An isoleucine near the end of the target's chain marks the site we are looking at. It lies in a strand, with a valine and several threonines sharing the same surface and loops at the edges. The target is a cupredoxin domain-containing protein from Paenactinomyces guangxiensis, possibly just one domain of it, and our binder is a 92-residue minibinder.

Here is the target: MEYKAKISGMEVEAYRWDPGTIVVQKGESIRLHLHGLHGKVHRFSSPGLNIKGMVKKGEITTVTFQPNRNGTFELICHDHLTPETHGPMIGYITVINP

And here is the starting binder: HSFYFKIKGKKIELSPRQARRMYEFVLGLKKLKKEKNLDELADNFFNVFVKEEFGPKFSEKEKKSIKKELRKLFRKLYNPKSEKEIEEFLKQ

A model of the two together, with the target as the first chain:
Amino acid sequence: MEYKAKISGMEVEAYRWDPGTIVVQKGESIRLHLHGLHGKVHRFSSPGLNIKGMVKKGEITTVTFQPNRNGTFELICHDHLTPETHGPMIGYITVINP
Amino acid sequence: HSFYFKIKGKKIELSPRQARRMYEFVLGLKKLKKEKNLDELADNFFNVFVKEEFGPKFSEKEKKSIKKELRKLFRKLYNPKSEKEIEEFLKQ
Repeated sequence: MEYKAKISGMEVEAYRWDPGTIVVQKGESIRLHLHGLHGKVHRFSSPGLNIKGMVKKGEITTVTFQPNRNGTFELICHDHLTPETHGPMIGYITVINP
Repeated sequence: HSFYFKIKGKKIELSPRQARRMYEFVLGLKKLKKEKNLDELADNFFNVFVKEEFGPKFSEKEKKSIKKELRKLFRKLYNPKSEKEIEEFLKQ
């Protein structure tokens, strides 16, 4: 399953994942294409899904993962953790049974 | 768009960003045609969502009440007629 996401800055001059919540099925191989539309760099992780990477403005970074547990996991950009740094930039990945 | 709740006389609202996350959750479940265990799925999502979005500003009691109200809102949004409205909101 392939998902496309982009980093948007449209609301209140804050960065966000768009979409910021995705729902995926346990056991599927997920390919996530992250497009950096705004901000110079976004170093991101989702530790519960073993996701770690970086996306630069104007580039697409692709991550692949296969969730093996149900739950809701955070996708966090570590470059934008507070309102003062135009965050918090947090998304959600929800894993459900097929 | 904003959603407002009153919990023990306090007005609590979702920001547009927070509302988008909930709409995206509902839409994701609908696109996978999920019909069973919706209460458990919503509970799991809102445990994380409330902790993250309301954690520093609200007490544990208040967060419990917020979660309860969000689950009610989830049930209202999880009907066949809301999908088009959700999709139109998310395009903006």

Every structure and outcome you will meet is computed, and no affinity has been measured.

At the start, the binder's first helix supplies most of the contacts. Its Arg21 rests on target Tyr92, its Glu24 hydrogen-bonds to the backbone of target Gly20 and Thr21, and its Phe25 and Leu32 lie against target Val23. Binder Lys34, in a loop, and Leu41, in the second helix, reach that isoleucine, target Ile96. Each variant carries one mutation in the binder and is compared with the parent, the best design so far.

## Gln92 to Tyr

We begin with Tyr in place of Gln92, the binder's last residue, which only grazes target Arg16. Predicted binding is essentially unchanged. The tyrosine finds no lasting partner, although binder Phe25 picks up target Thr21. The chain end probably lies too far out to matter, and we keep the parent.

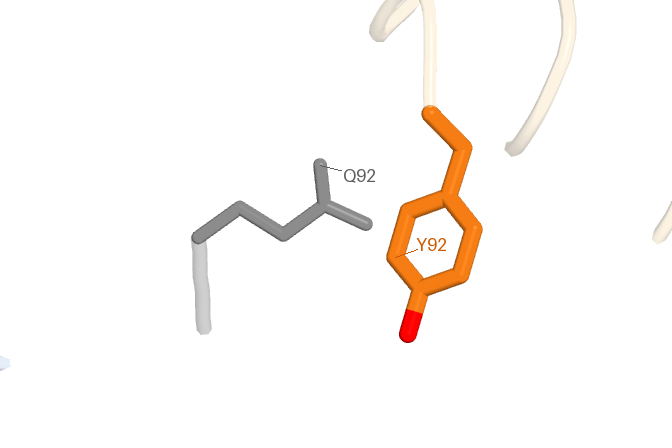
Gln92 to Tyr, with the old binder laid onto the new pose, the old side chain gray and the new one orange; target residues, blue in these close-ups, are too distant to be drawn here. In every panel, a dashed line is a polar contact in that particular model; the text counts only contacts that most of the models share.

## Leu32 to Asp

Leu32, in the binder's first helix, nestles against target Val23, Gln25 and Ile96. Changed to Asp, it gives a variant that underperforms badly in silico. The complex cannot be modelled with confidence, so there are no new contacts to read. A likely reason is that a short, charged side chain gives up its water at a cost and replaces little of leucine's hydrophobic contact.

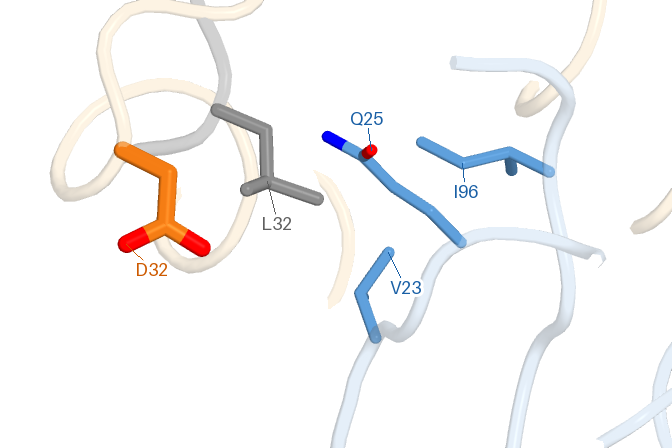
Leu32 to Asp, with target Val23, Gln25 and Ile96.

## Leu29 to Ile

About a turn back along that helix, Leu29 brushes target Val23 and Ile96. We swap it for its isomer, Ile. Predicted binding is sharply reduced. Yet the isoleucine makes firmer contact with both target residues, so contacts alone don't explain the result. Isoleucine branches right beside the backbone, which may suit this helix poorly.

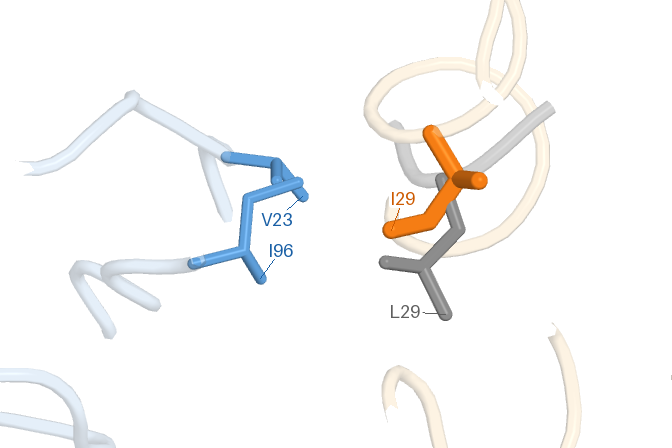
Leu29 to Ile, with target Val23 and Ile96.

## Pro80 to Phe

Next, Phe replaces Pro80, a binder loop residue with no stable hold on the target. This variant outperforms the parent in silico and takes its place.

The phenylalanine has no stable target contact either, but the pose shifts. Binder Glu24 gains a hydrogen bond to target Thr21, Phe25 settles against that threonine, and binder Asn37 meets target Ile96. Binder Arg20 is no longer close to the like charge of target Arg16. In exchange, binder Leu32 leaves target Gln25, and binder Leu41 leaves target Ile96. The benefit appears indirect, perhaps arising from how the binder folds and sits.

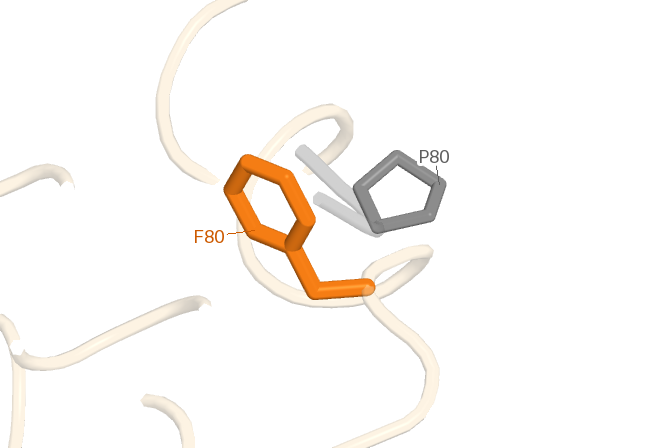
Pro80 to Phe, with no target residue near enough to draw.

## Ala19 to Lys

On this new parent, Ala19 becomes Lys, at a first-helix position that does not engage the target. Predicted binding stays about level. The lysine is also without a partner, while binder Lys34 adds a contact with target Gln25. The extra charge is presumably left in solvent, and the parent stands.

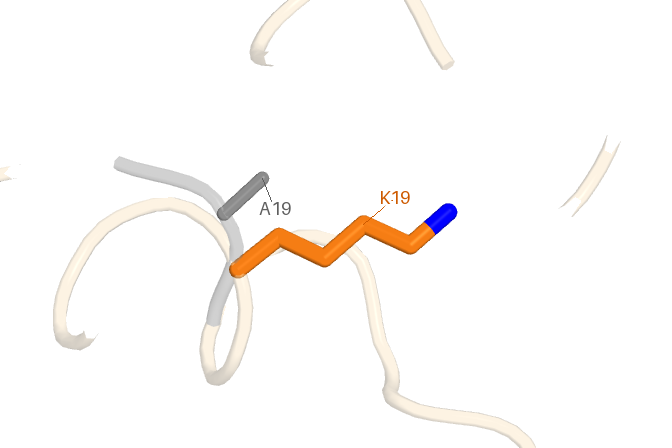
Ala19 to Lys, where the target is too distant to appear.

## Glu40 to Gln

In the parent, Glu40 of the second helix lies against target Ile96 and Asn97, hydrogen-bonding to both the backbone and the side chain of Asn97. The mutation to Gln keeps the length and removes the charge. The variant underperforms in silico.

Glutamine holds none of those contacts. Binder Asn37 also lets go of target Ile96, and binder Arg20 is back near target Arg16, amid other small rearrangements. A carboxylate is a stronger hydrogen-bond acceptor than an amide, which may be what this spot needs.

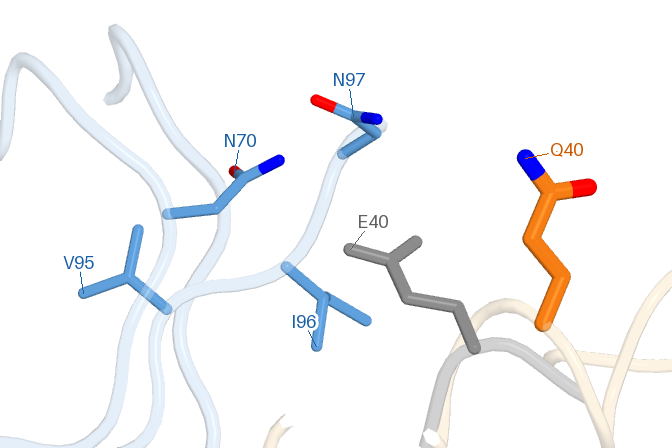
Glu40 to Gln, with target Asn70, Val95, Ile96 and Asn97.

## Leu29 to Asn

Now Asn goes in for Leu29, which still just skims target Val23 and Ile96. Predicted binding is reduced. Asparagine skims the same pair, and binder Lys34 and Asn44 add contacts with target Gln25 and Gly71, respectively. The contacts offer no explanation, but asparagine, like isoleucine, is less at home in a helix than leucine.

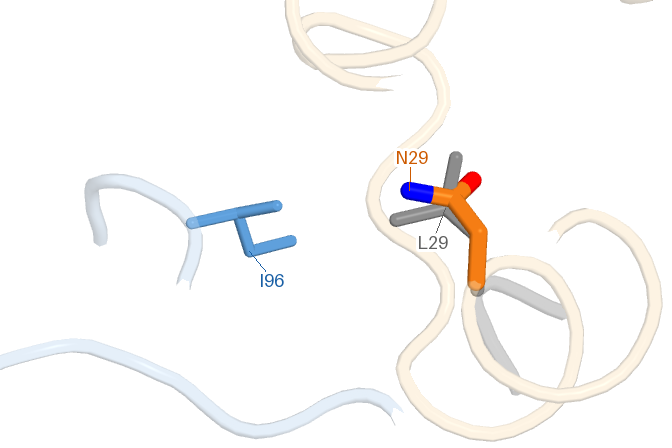
Leu29 to Asn, beside target Ile96.

## Leu29 to Ala

The same leucine, with its light touch on target Val23 and Ile96, is trimmed to Ala. This time predicted binding is about unchanged, and the parent is retained. Alanine has no persistent target contact, while binder Leu41 regains target Ile96. Leucine and alanine both favor helices, so position 29 may serve the binder's own structure more than the interface.

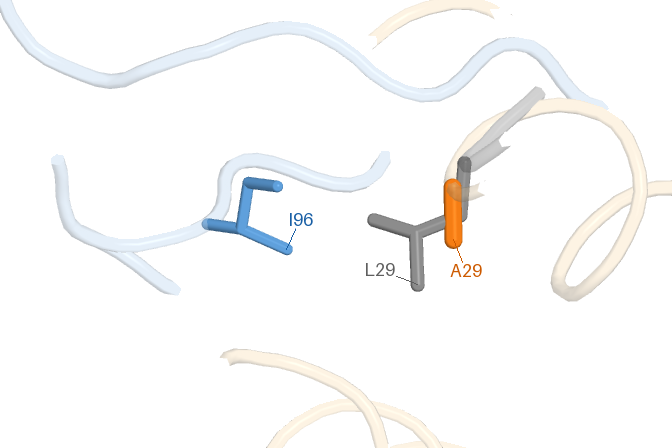
Leu29 to Ala, beside target Ile96.

## Phe25 to Met

Phe25, in the first helix, presses its ring against target Thr21 and Thr94. We exchange it for Met. Predicted binding is improved, and this variant becomes the parent, carrying Phe80 along.

Methionine only lightly touches target Thr21, Val23 and Thr94, and binder Glu24 loses its added hydrogen bond to Thr21. The contacts therefore don't account for the gain. Possibly a slimmer, flexible side chain lets the helix lie more comfortably across the strands.

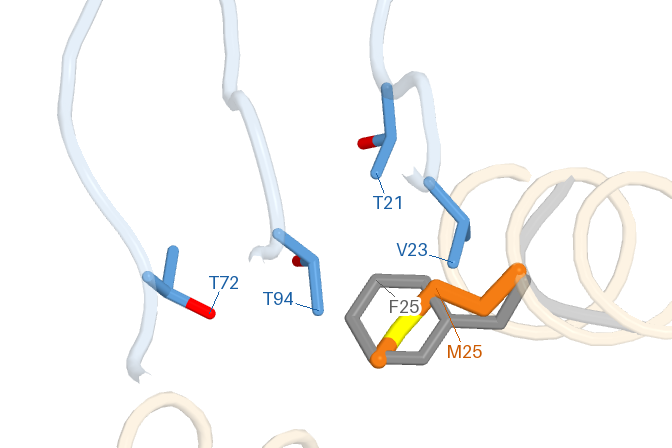
Phe25 to Met, with target Thr21, Val23, Thr72 and Thr94.

## Lys8 to Asn

Lys8, in a binder loop with no regular target contact, is changed to Asn. The variant performs on a par with the parent in silico and is set aside. Asparagine stays clear of the target too, which probably explains the tolerance. A new hydrogen bond from binder Arg21 to target Tyr92 brings no evident benefit.

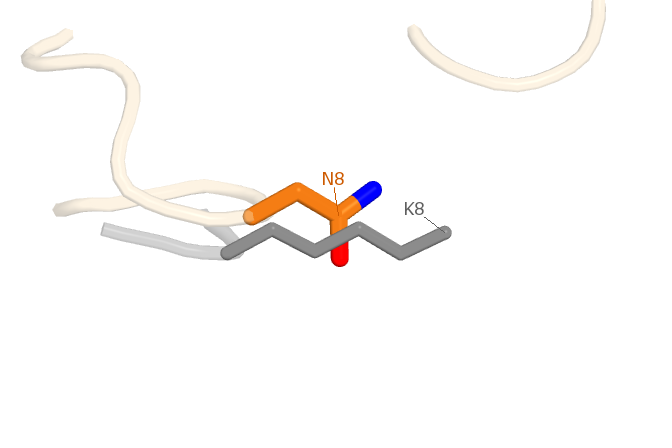
Lys8 to Asn, with no target residue within drawing range.

## Leu38 to Ile

Here Ile replaces Leu38, a second-helix residue that has no settled contact with the target. Predicted binding hardly moves, so the parent stays. Isoleucine makes no such contact either. The same swap was costly at position 29, a reminder that how conservative a mutation is depends on where it sits.

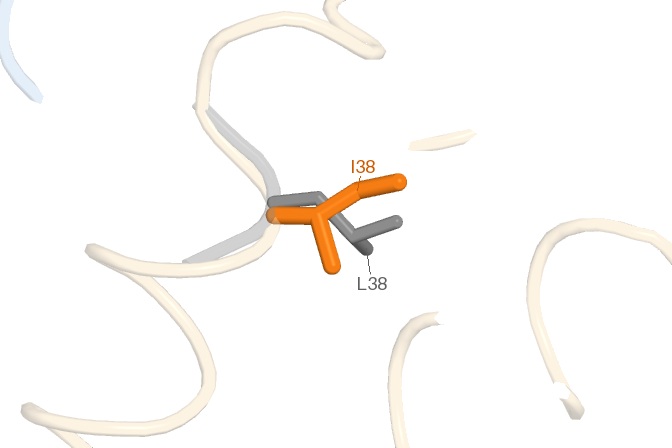
Leu38 to Ile, with the target too far away to be drawn.

## Glu40 to Arg

We return to Glu40, still resting on target Ile96 and hydrogen-bonded to target Asn97, and make it Arg. Predicted binding is reduced. Arginine merely brushes Asn97. Binder Lys34 loses a hydrogen bond to target Gln25 and binder Leu41 slips off target Val23, though binder Glu24 recovers its bond to target Thr21. Arginine donates hydrogen bonds, so it probably cannot stand in for an acceptor.

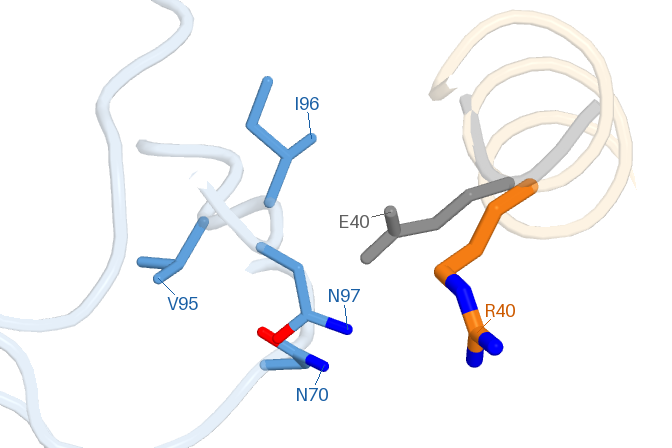
Glu40 to Arg, with target Asn70, Val95, Ile96 and Asn97.

## Lys34 to Glu

In the loop after the first helix, Lys34 hydrogen-bonds to target Gln25 and lies along Gln25, Ile96 and Pro98. The mutation to Glu reverses its charge. In silico, the variant underperforms by a wide margin.

Glutamate keeps only a faint contact with Gln25, and the pose shifts. Binder Asn37 and Glu40 both come off target Ile96, and Asn37 loses its bond to the backbone of target Asn97. Lysine's long hydrocarbon stem and donor tip likely help hold this whole corner in place.

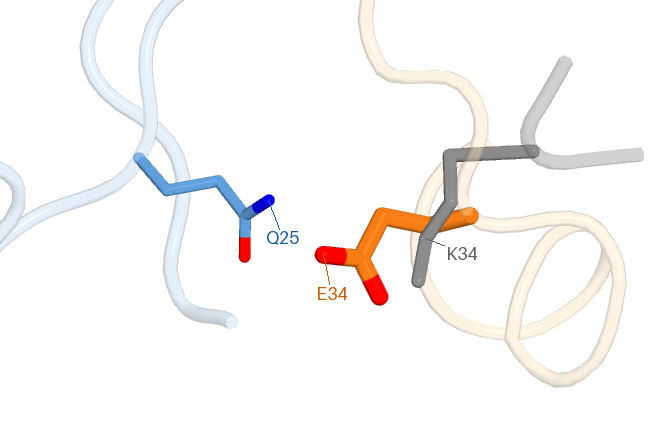
Lys34 to Glu beside target Gln25, with the old binder laid onto the new pose.

## Glu40 to Asp

With Asp in place of Glu40, the side chain that meets target Ile96 and Asn97 keeps its charge and loses one carbon. The variant underperforms the parent in silico. Aspartate makes no lasting target contact, and binder Leu41 leaves target Val23. Taken with Gln and Arg, this suggests that the position needs both the carboxylate and the reach to deliver it.

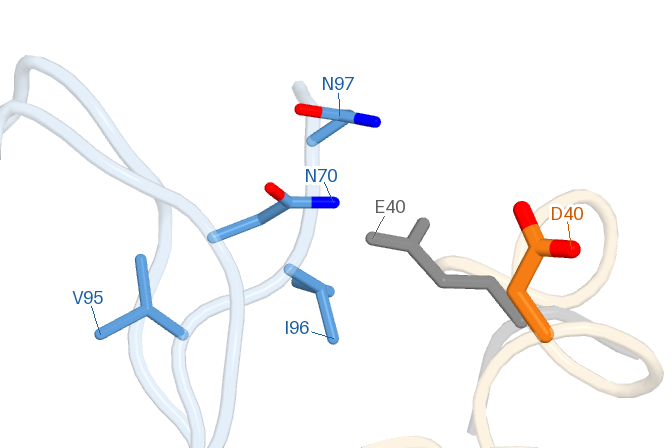
Glu40 to Asp, with target Asn70, Val95, Ile96 and Asn97.

## Leu32 to Phe

In the current parent, Leu32 rests on target Val23 alone. We enlarge it to Phe, and predicted binding is greatly reduced.

The ring actually touches more, reaching target Met1, Val23, Gln25 and Ile96, and binder Arg21 gains contacts with target Trp17, Gly20 and Thr21. But binder Asn37 and Glu40 lose target Ile96, and Asn37's bond to the target Asn97 backbone goes too. The extra bulk may lever that corner away from the target.

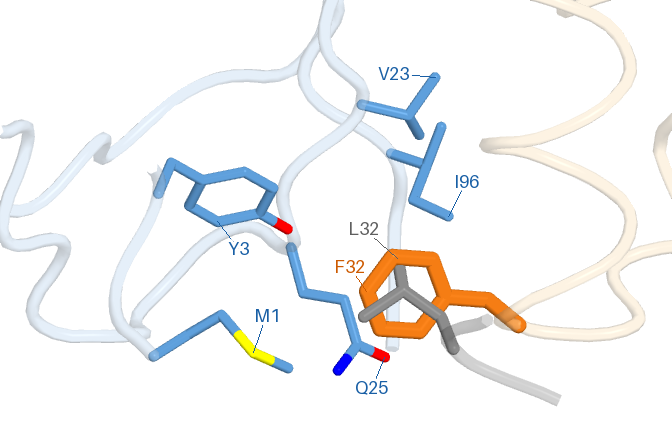
Leu32 to Phe, with target Met1, Tyr3, Val23, Gln25 and Ile96.

## Glu24 to Lys

Glu24, in the first helix, touches target Pro19 and hydrogen-bonds to the backbone of target Gly20 and Thr21, while sitting near the like charge of target Asp18. It now becomes Lys. The variant underperforms in silico.

Lysine only grazes Thr21, and the backbone bonds are gone. Binder Arg21 gains a hydrogen bond to target Thr21, and binder Met25 sits more firmly on target Thr21 and Val23, but these do not compensate. Accepting bonds from the backbone seems worth more than relieving the charge repulsion.

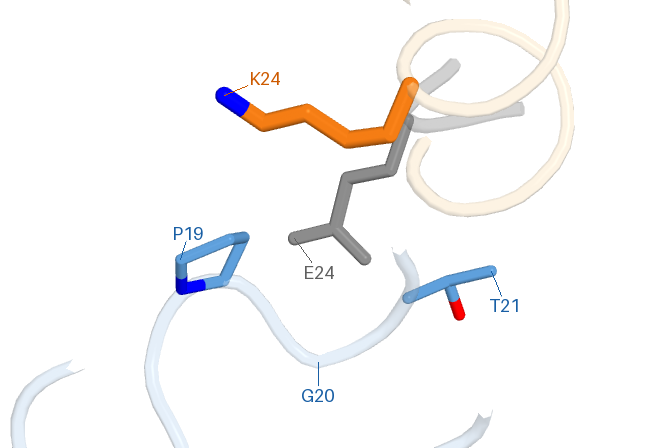
Glu24 to Lys, with target Pro19, Gly20 and Thr21.

## Leu32 to Gly

Mutating Leu32 to Gly removes the side chain that covers target Val23. Predicted binding is far lower. Glycine has no stable target contact, even as binder Met25 closes on target Thr21 and Val23 and binder Lys36 bonds to the backbone of target Pro98. Glycine may also loosen the helix. Together with Asp and Phe, this points to a need for a hydrophobic side chain of about leucine's size.

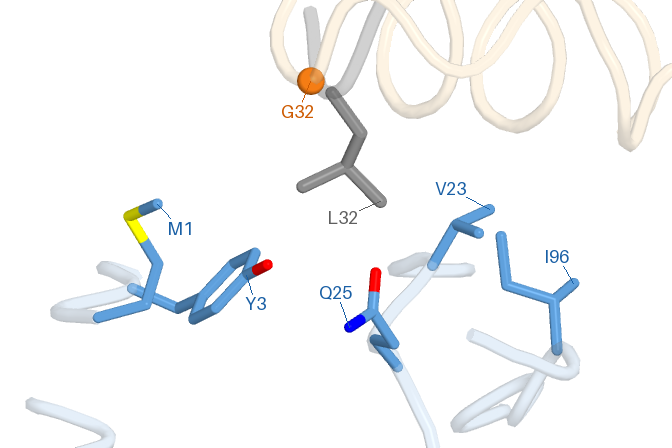
Leu32 to Gly, with target Met1, Tyr3, Val23, Gln25 and Ile96.

## What this target wants

The best design overall carries two mutations, Pro80 to Phe and Phe25 to Met. It far outperforms the starting binder in silico, and its interface is modelled with confidence.

Here is its sequence: HSFYFKIKGKKIELSPRQARRMYEMVLGLKKLKKEKNLDELADNFFNVFVKEEFGPKFSEKEKKSIKKELRKLFRKLYNFKSEKEIEEFLKQ

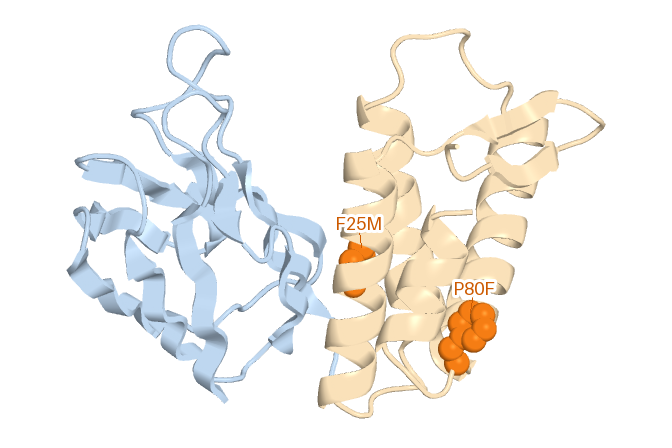
The whole final complex, with the target pale blue, the binder pale orange and the side chains that differ from the start as orange spheres.

The predictions favor a medium-sized aliphatic side chain on target Val23, supplied by binder Leu32, with hydrogen bonds to either side. On one side, binder Glu24 offers an acceptor to the backbone of target Gly20 and Thr21. On the other, binder Lys34, Asn37 and Glu40 gather around target Ile96. There the predictions favor a long donor for target Gln25 and a full-length carboxylate for target Asn97.

Binder Arg21 on target Thr21 and Tyr92, binder Leu41 on target Val23, and binder Asn44 and Val48 around target Thr72 complete the modelled interface, though none is varied here. Met is favored over Phe at binder position 25, a helix-friendly Leu or Ala at 29, and Phe over Pro at 80, apparently for indirect reasons.

For predicted binding, avoid charging, enlarging or removing the side chain at binder position 32, reversing the charge at 24, 34 or 40, shortening or neutralizing Glu40, and placing Ile or Asn at 29. And be wary of judging by contact alone: here, a side chain that touches more of the target can belong to a design predicted to bind much less well.